The target was hemolysin-coregulated protein from Acidiphilium.

Target sequence: MAIYMKYGSINGDVTTQGFENYIELASFQWGVGRGVSMQSGSKQGREASLPSLSEITITKEYDVASGDLLKEALSGNVQEVDIVFTRTGTGGSGAQQFMKVSMKDVILSGLSMSAGSDGKPMESLSLNYSQISFTNNPMKDDGTAGPQSVVNFNLGTMVMS

Starting binder sequence: DEAEVEEILAQMARMLRDLKRFIEHQPGIDESDRALIQGFYNPFAILYPQFQRFLAAIRRANQ

Folding the sequences together gives this model.
């Protein structure tokens, strides 16, 4: 499995066919703000509160994109970001997407770097977004495509009730 | 609005079914692929009842 990111127009060093110049990621984390914090001491009996979605957190090794990503974090500009999750196809060359996360109005809300004595620096990035879309393209062990499903969240419109 | 929340719930219901089918009916998937799919399934499984409650609250407010 490989995780590739397209962050605006920033070029990474991925050479995989179909994903050239993407940024390779080491990990991806997305969760939800559990209602436990919204239920703080259970005194809010309000059922109208909007569900909380977390920021995306990713990790990557230091690469050719790191300087441009630092500039993005310092600028506060918004970008469109895609993160694709791929597996090696059976008997075929290249990588096949089976999950995609697309985000709009992305701000790089955090960037940190750490390095150990064992070599390459690792970076951790936090992504804040106003819209997020999940696309599932399941495939079977024989490489045939399953049915696609998509979930779209637009946090701006849900807040503007 | 009510219609937007209903659409999100329908989309999530389909996603949950498709992810669960993938986990249960894909013999021989390796552990990293299974863990990744589970990592998407779990947040949706948490969000789904939250959006159901949010929809119910919207409907009550609109009466």
């Amino acid at each position: 499995m490989a995780i590739y990111m397209k962050y605006g127009s920033i070029n990474g060093d991925v050479t995989t066919q179909g994903f050239e110049n993407y940024i390779e990621l080491a990990s991806f984390q997305w969760g939800v703000g559990r209602g436990v914090s919204m239920q703080s001491g259970s005194k809010q009996g309000r059922e109208a509160s909007l569900p909380s979605l977390s920021e995306i957190t990713i990790t990557k090794e230091y690469d050719v994109a790191s300087g441009d990503l630092l500039k993005e974090a310092l600028s506060g500009n918004v970008q469109e970001v895609d993160i694709v999750f791929t597996r090696t196809g059976t008997g075929g060359s290249g990588a096949q997407q089976f999950m995609k996360v697309s985000m709009k109005d992305v701000i790089l809300s955090g960037l940190s770097m750490s390095a150990g004595s064992d070599g390459k620096p690792m970076e951790s990035l936090s992504l804040n977004y106003s819209q997020i879309s999940f696309t599932n393209n399941p495939m079977k062990d024989d490489g045939t495509a399953g049915p696609q499903s998509v979930v779209n969240f637009n946090l701006g419109t849900m807040v503007m009730s | 609005d009510e219609a937007e929340v209903e659409e999100i719930l329908a989309q999530m219901a389909r996603m949950l079914r498709d992810l669960k089918r993938f986990i249960e009916h894909q013999p021989g998937i390796d552990e990293s692929d299974r863990a990744l799919i589970q990592g998407f399934y779990n947040p949706f499984a948490i969000l789904y009842p939250q959006f159901q409650r949010f929809l119910a609250a919207i409907r009550r407010a609109n009466q």

All structures and outcomes described here were predicted by a model, and none was checked by experiment.

## Mutant 1

The replacement p.Ile8Trp, in the binder's first helix, reduced predicted binding, and the starting design was retained. Ile8 had rested against target Phe153 and Met158, whereas tryptophan reached only Met158. Other contacts were also lost, including that of binder Met12 with target Val151, suggesting that the bulky indole disturbed the surrounding fit.

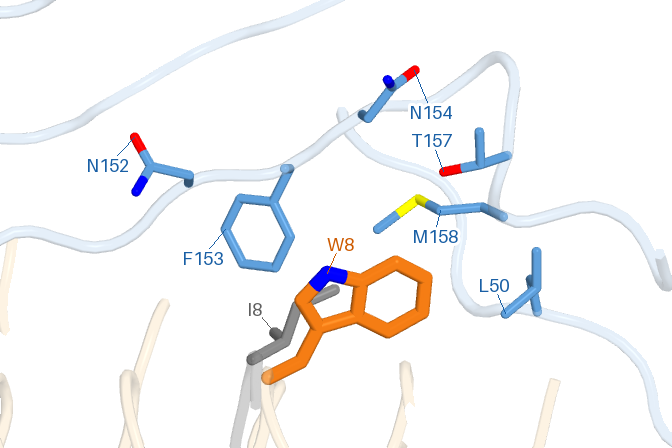
The p.Ile8Trp site, with the old side chain in gray, the new one in orange and target residues, including Phe153 and Met158, in blue. These views use one predicted model apiece and draw its polar contacts as dashes; only those that persist from model to model count as bonds in the text.

## Mutant 2

In the second helix, p.Phe51Leu left predicted binding essentially unchanged and was not kept. Phenylalanine had touched target Pro51, Phe153 and Met158, while leucine retained only Pro51. Several neighboring contacts shifted too, but a smaller hydrophobic residue appeared adequate here.

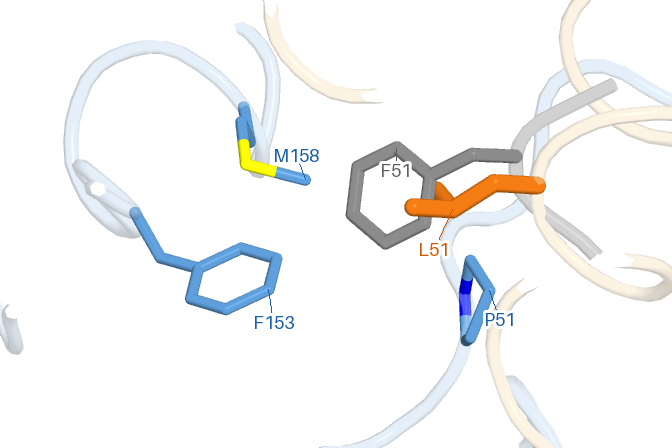
The p.Phe51Leu site with target Pro51, Phe153 and Met158.

## Mutant 3

With p.Ile29Met, in the loop between the binder's helices, computed binding stayed about level, so isoleucine remained. Ile29 had no stable target contact, and methionine only grazed target Arg87. Binder Phe51 lost touch with target Met158 at no evident cost.

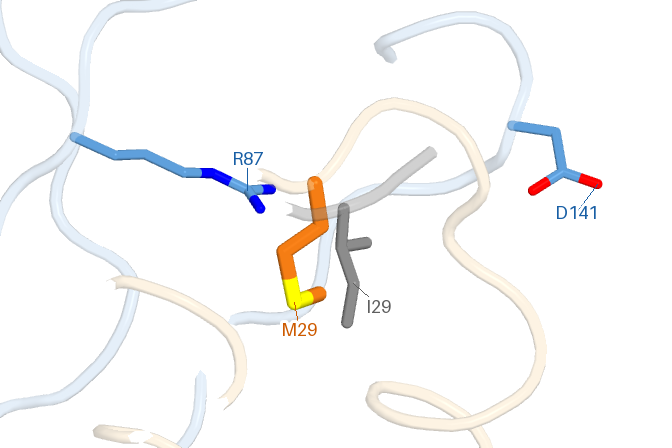
The p.Ile29Met site with target Arg87 and Asp141.

## Mutant 4

The second-helix replacement p.Leu36Trp made little difference to predicted affinity and was set aside. Both side chains met target Met1 and Phe85, but tryptophan exchanged Phe98 for Ile3 and Phe28. This hydrophobic patch seemed to accommodate a larger residue without rewarding it.

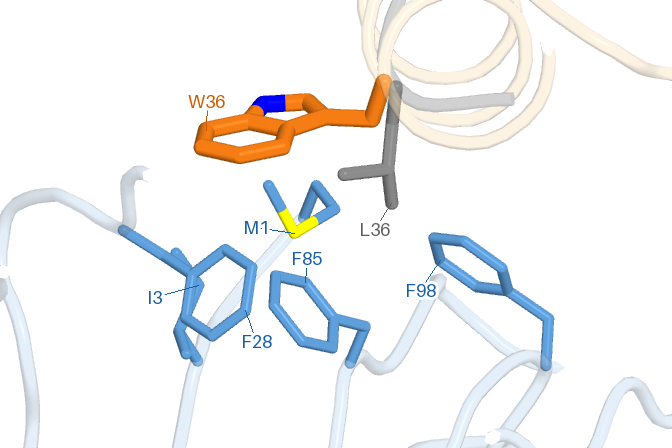
The p.Leu36Trp site with target Met1, Ile3, Phe28, Phe85 and Phe98.

## Mutant 5

Predicted binding was about the same after p.Arg60Asn, near the binder's C terminus, and the starting design stayed in place. A marginal contact with target Glu47 gave way to an equally faint one with target Lys43, while binder Phe44 gained target Trp30. Neither residue at position 60 appeared to contribute much in this background.

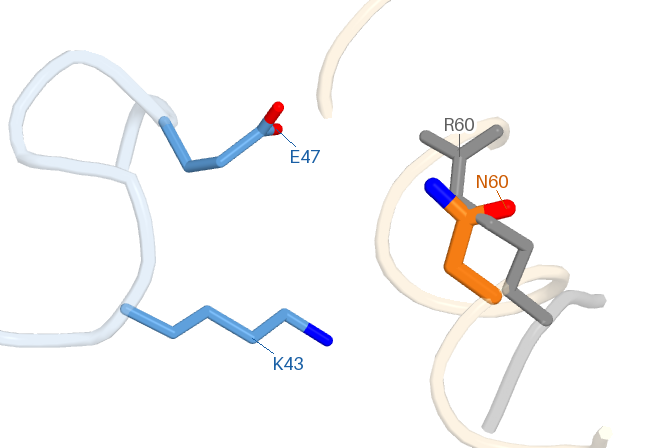
The p.Arg60Asn site with target Lys43 and Glu47.

## Mutant 6

Predicted affinity increased with p.Asp33Glu, early in the second helix, and this mutant became the best design so far. Aspartate had formed a salt bridge with target Arg87. Glutamate preserved it and also lay against Arg87 and target Phe98, while binder Phe44 picked up target Trp30. The extra methylene probably let the side chain cover more surface while keeping the charges paired.

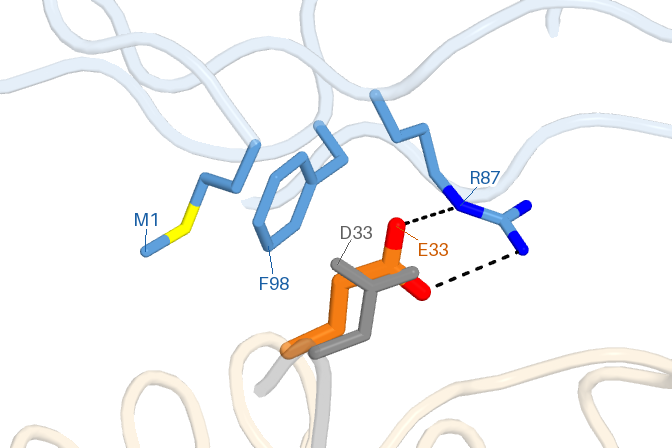
The p.Asp33Glu site with target Met1, Arg87 and Phe98.

## Mutant 7

Added to the Glu33 design, p.Asp18Glu in the first helix had no clear effect on computed binding and was dropped. Glutamate still touched target Ser149 but lacked the hydrogen bond that aspartate had made to it. That bond may have been worth little, as is common where water competes for polar groups.

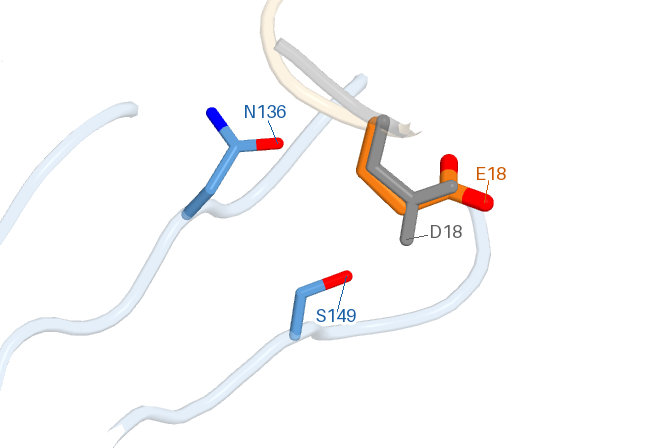
The p.Asp18Glu site with target Asn136 and Ser149.

## Mutant 8

The p.Phe54Pro mutant was expected to be a weaker binder than the best design so far and was discarded. Phe54, in the second helix, had lain against target Ser49 and Leu50, whereas proline scarcely reached Leu50. Proline also lacks the amide hydrogen used in helical hydrogen bonding, so both lost surface and helix strain could have contributed.

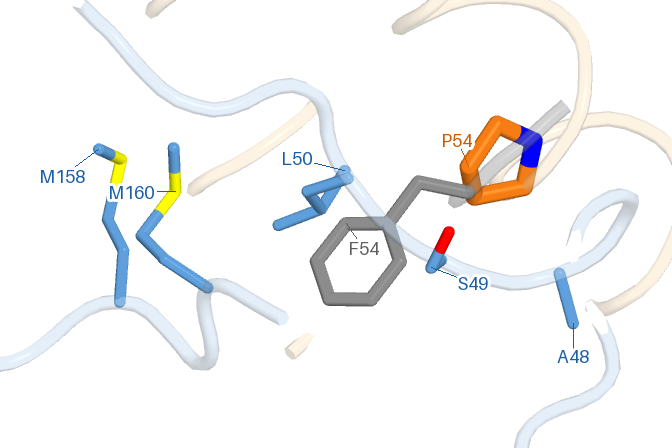
The p.Phe54Pro site with target Ala48, Ser49, Leu50, Met158 and Met160.

## Mutant 9

Computed binding went down sharply with p.Phe40Tyr, in the second helix, and phenylalanine was retained. Phe40 had sat among target Phe28, Trp30, Phe85, Met99, Val101 and Phe134. Tyrosine hydrogen-bonded to the backbone of target Lys100 and Thr135 but lost Phe28, Trp30 and Phe85, and binder Glu33 parted from target Phe98. Accommodating the hydroxyl apparently drew the ring away from aromatic partners, a cost the new bonds did not repay.

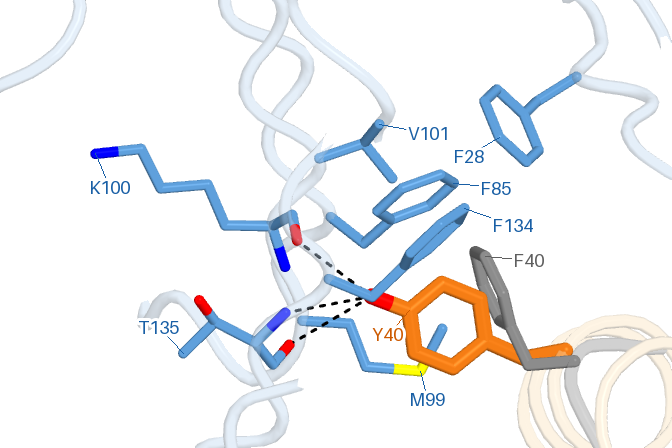
The p.Phe40Tyr site with target Phe28, Phe85, Lys100, Phe134 and Thr135.

## Mutant 10

One helical turn further on, p.Pro43Phe left predicted affinity much as it was and was not adopted. Phenylalanine kept proline's contacts with target Trp30 and Gly31 and added Val32 and Phe134. However, binder Phe44 lost target Trp30 and binder Ile46 lost target Val32, so the ring may simply have taken over surface from its neighbors.

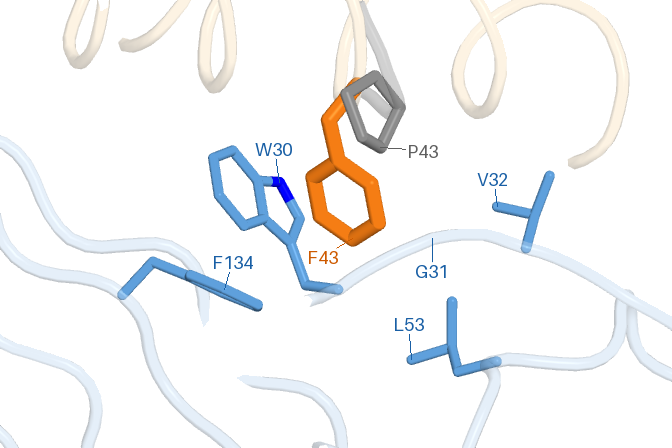
The p.Pro43Phe site with target Trp30, Gly31, Val32 and Phe134.

## Mutant 11

By the model, the p.Leu36Met mutant was about as likely to bind as the best design so far, which was retained. Methionine met the same target residues as leucine: Met1, Phe85 and Phe98. Together with the tryptophan result, this suggested that the patch accepted varied hydrophobic shapes.

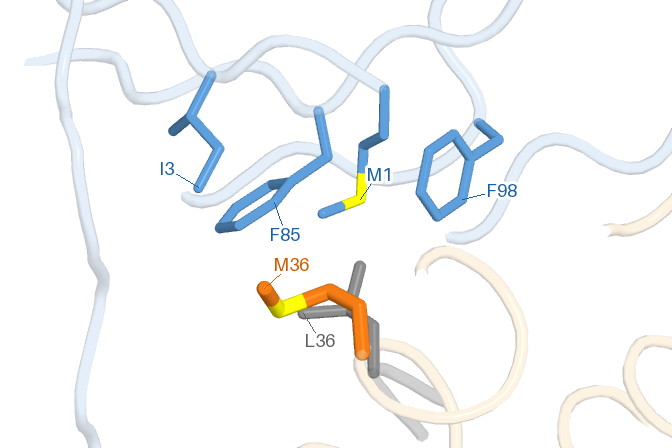
The p.Leu36Met site with target Met1, Ile3, Phe85 and Phe98.

## Mutant 12

The replacement p.Ile8Val improved predicted binding and was carried forward alongside Glu33. Valine kept the contact with target Phe153 and gave up Met158, while distant binder Arg60 formed a salt bridge with target Glu47. A smaller side chain may have let the binder settle more favorably, although the local contacts alone did not explain the gain.

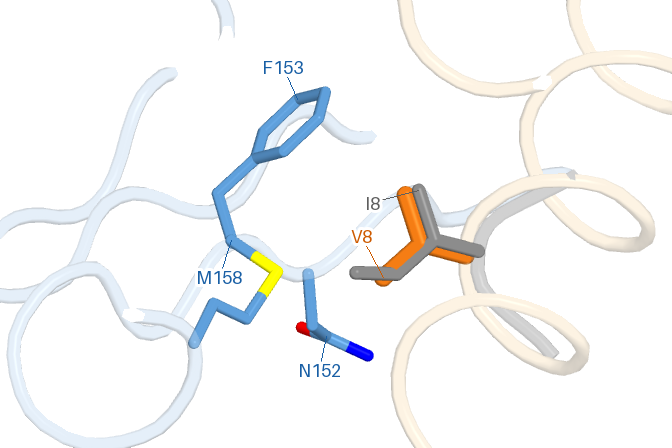
The p.Ile8Val site with target Asn152, Phe153 and Met158.

## Mutant 13

Late in the first helix, p.Phe22Gln decreased predicted affinity and was not kept. The phenyl ring had spanned target Phe98 and Pro138. Glutamine retained Pro138 and hydrogen-bonded to target Asn136, but lost Phe98. In the binder's loop, Gln26 no longer lay against target Met139, and Pro27 and Gly28 lost their backbone hydrogen bonds to target Arg87. The ring thus seemed to help position that loop.

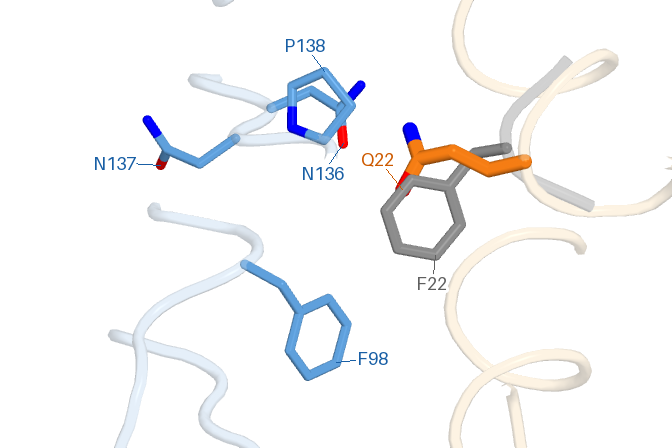
The p.Phe22Gln site with target Phe98, Asn136 and Pro138.

## Mutant 14

The loop mutant p.Ile29Glu was far less likely to bind, by the model, and was rejected. Ile29 had only brushed target Arg87, and glutamate made no lasting target contact. Meanwhile binder Phe22 lost target Pro138, and binder Gln26 lost its hold on target Met139, including the hydrogen bond. Since methionine had been tolerated, a hydrophobic residue here probably supported the loop's shape in a way that a charged one could not.

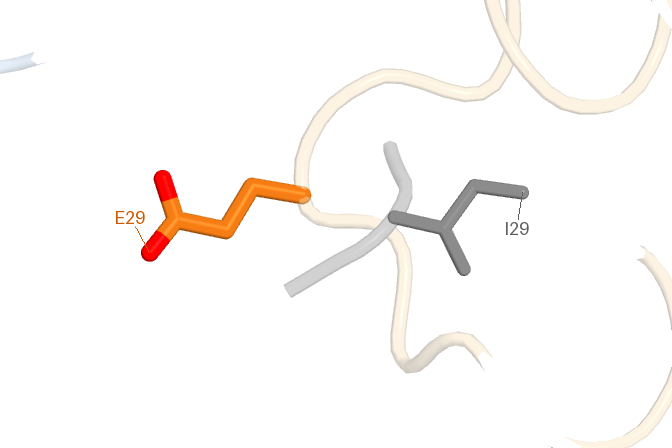
The p.Ile29Glu site, with the old binder laid onto the new pose and no target residue near enough to be drawn.

## Mutant 15

With p.Val8Lys, computed binding went down, so valine stayed. Lysine hydrogen-bonded to the backbone of target Asn152 but gave up valine's contact with Phe153. Losses elsewhere included the hydrogen bond from binder Glu4 to target Thr157 and the contact of binder Phe51 with target Met158. Taken with the other variants, this pointed to a preference for a compact, nonpolar residue at position 8.

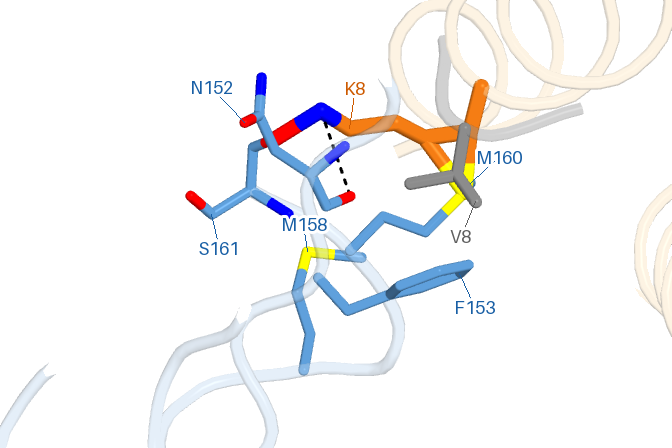
The p.Val8Lys site with target Asn152, Phe153 and Met158.

## Mutant 16

At the binder's N terminus, p.Asp1Gly was expected to give a stronger binder, and this mutant became the best design so far. Aspartate had hardly reached target Thr157, whereas glycine formed a hydrogen bond with it, backbone to backbone, and the bond from binder Glu4 was lost. Among other shifts, binder Val8 gained target Met158 and binder Leu47 gained target Phe153. Glycine's flexibility may have eased the terminus into place, outweighing a new approach of like charges between binder Arg53 and target Arg34.

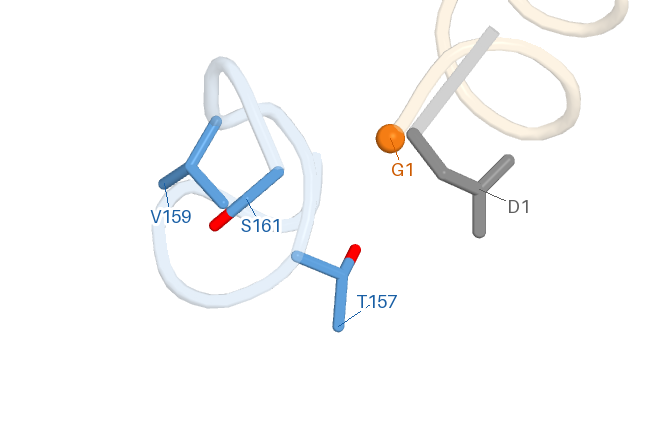
The p.Asp1Gly site with target Thr157, Val159 and Ser161.

## Mutant 17

Predicted binding was reduced by p.Met15Val, in the first helix, and methionine was retained. Both residues touched target Ser149, Val150 and Val151, but only methionine extended to Phe134 and Asn136 on another strand. Valine was presumably too short to bridge the strands.

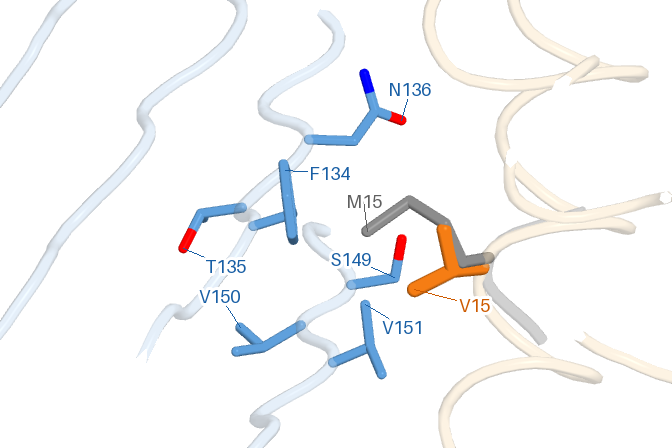
The p.Met15Val site with target Phe134, Asn136, Ser149, Val150 and Val151.

## Mutant 18

Predicted affinity held roughly steady with p.Phe54Tyr, which was not adopted. Tyrosine kept target Leu50, Pro51 and Met160, added Ala48 and Ser49, and traded nonpolar contact with Met158 and Val159 for hydrogen bonds to the backbone of Met158 and Met160. Unlike the pocket around binder Phe40, this site apparently had room for a hydroxyl, though with no net benefit.

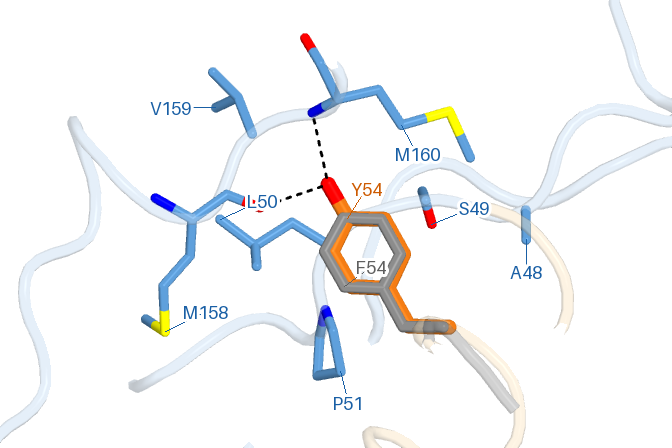
The p.Phe54Tyr site with target Leu50, Pro51, Met158 and Met160.

## Final design and target preferences

The best design overall carried p.Asp1Gly/p.Ile8Val/p.Asp33Glu, and its predicted binding was greatly improved over the start, with a confidently modelled interface.

Final binder sequence: GEAEVEEVLAQMARMLRDLKRFIEHQPGIDESERALIQGFYNPFAILYPQFQRFLAAIRRANQ

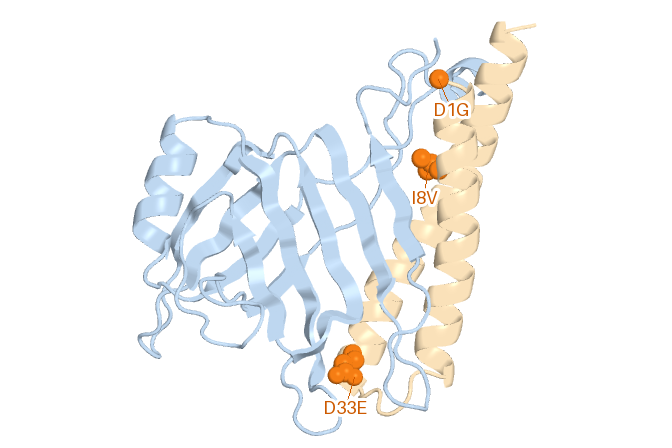
The final complex, with the target in pale blue, the binder in pale orange and the p.Asp1Gly/p.Ile8Val/p.Asp33Glu positions as orange spheres.

The predictions favored a broad hydrophobic face spread over both binder helices. On the first, they preferred a compact nonpolar residue at position 8 against target Phe153, a long one at 15 reaching from target Val151 to Phe134, and phenylalanine at 22 beside target Phe98 and Pro138. On the second, they preferred phenylalanine at 40 in the target's aromatic pocket and an aromatic ring at 54 against target Leu50 and Pro51. Binder positions 36, 43 and 51 accepted other hydrophobic residues without gain.

Around this face, the model favored glutamate at binder position 33 to pair with target Arg87, glycine at 1 for a backbone hydrogen bond to target Thr157, and a hydrophobic residue at 29 despite its minimal target contact. It disfavored tryptophan or lysine at 8, valine at 15, glutamine at 22, proline at 54 and, most strongly, glutamate at 29 and tyrosine at 40. At positions 8, 22 and 40, a new hydrogen bond did not make up for lost hydrophobic contact in predicted binding.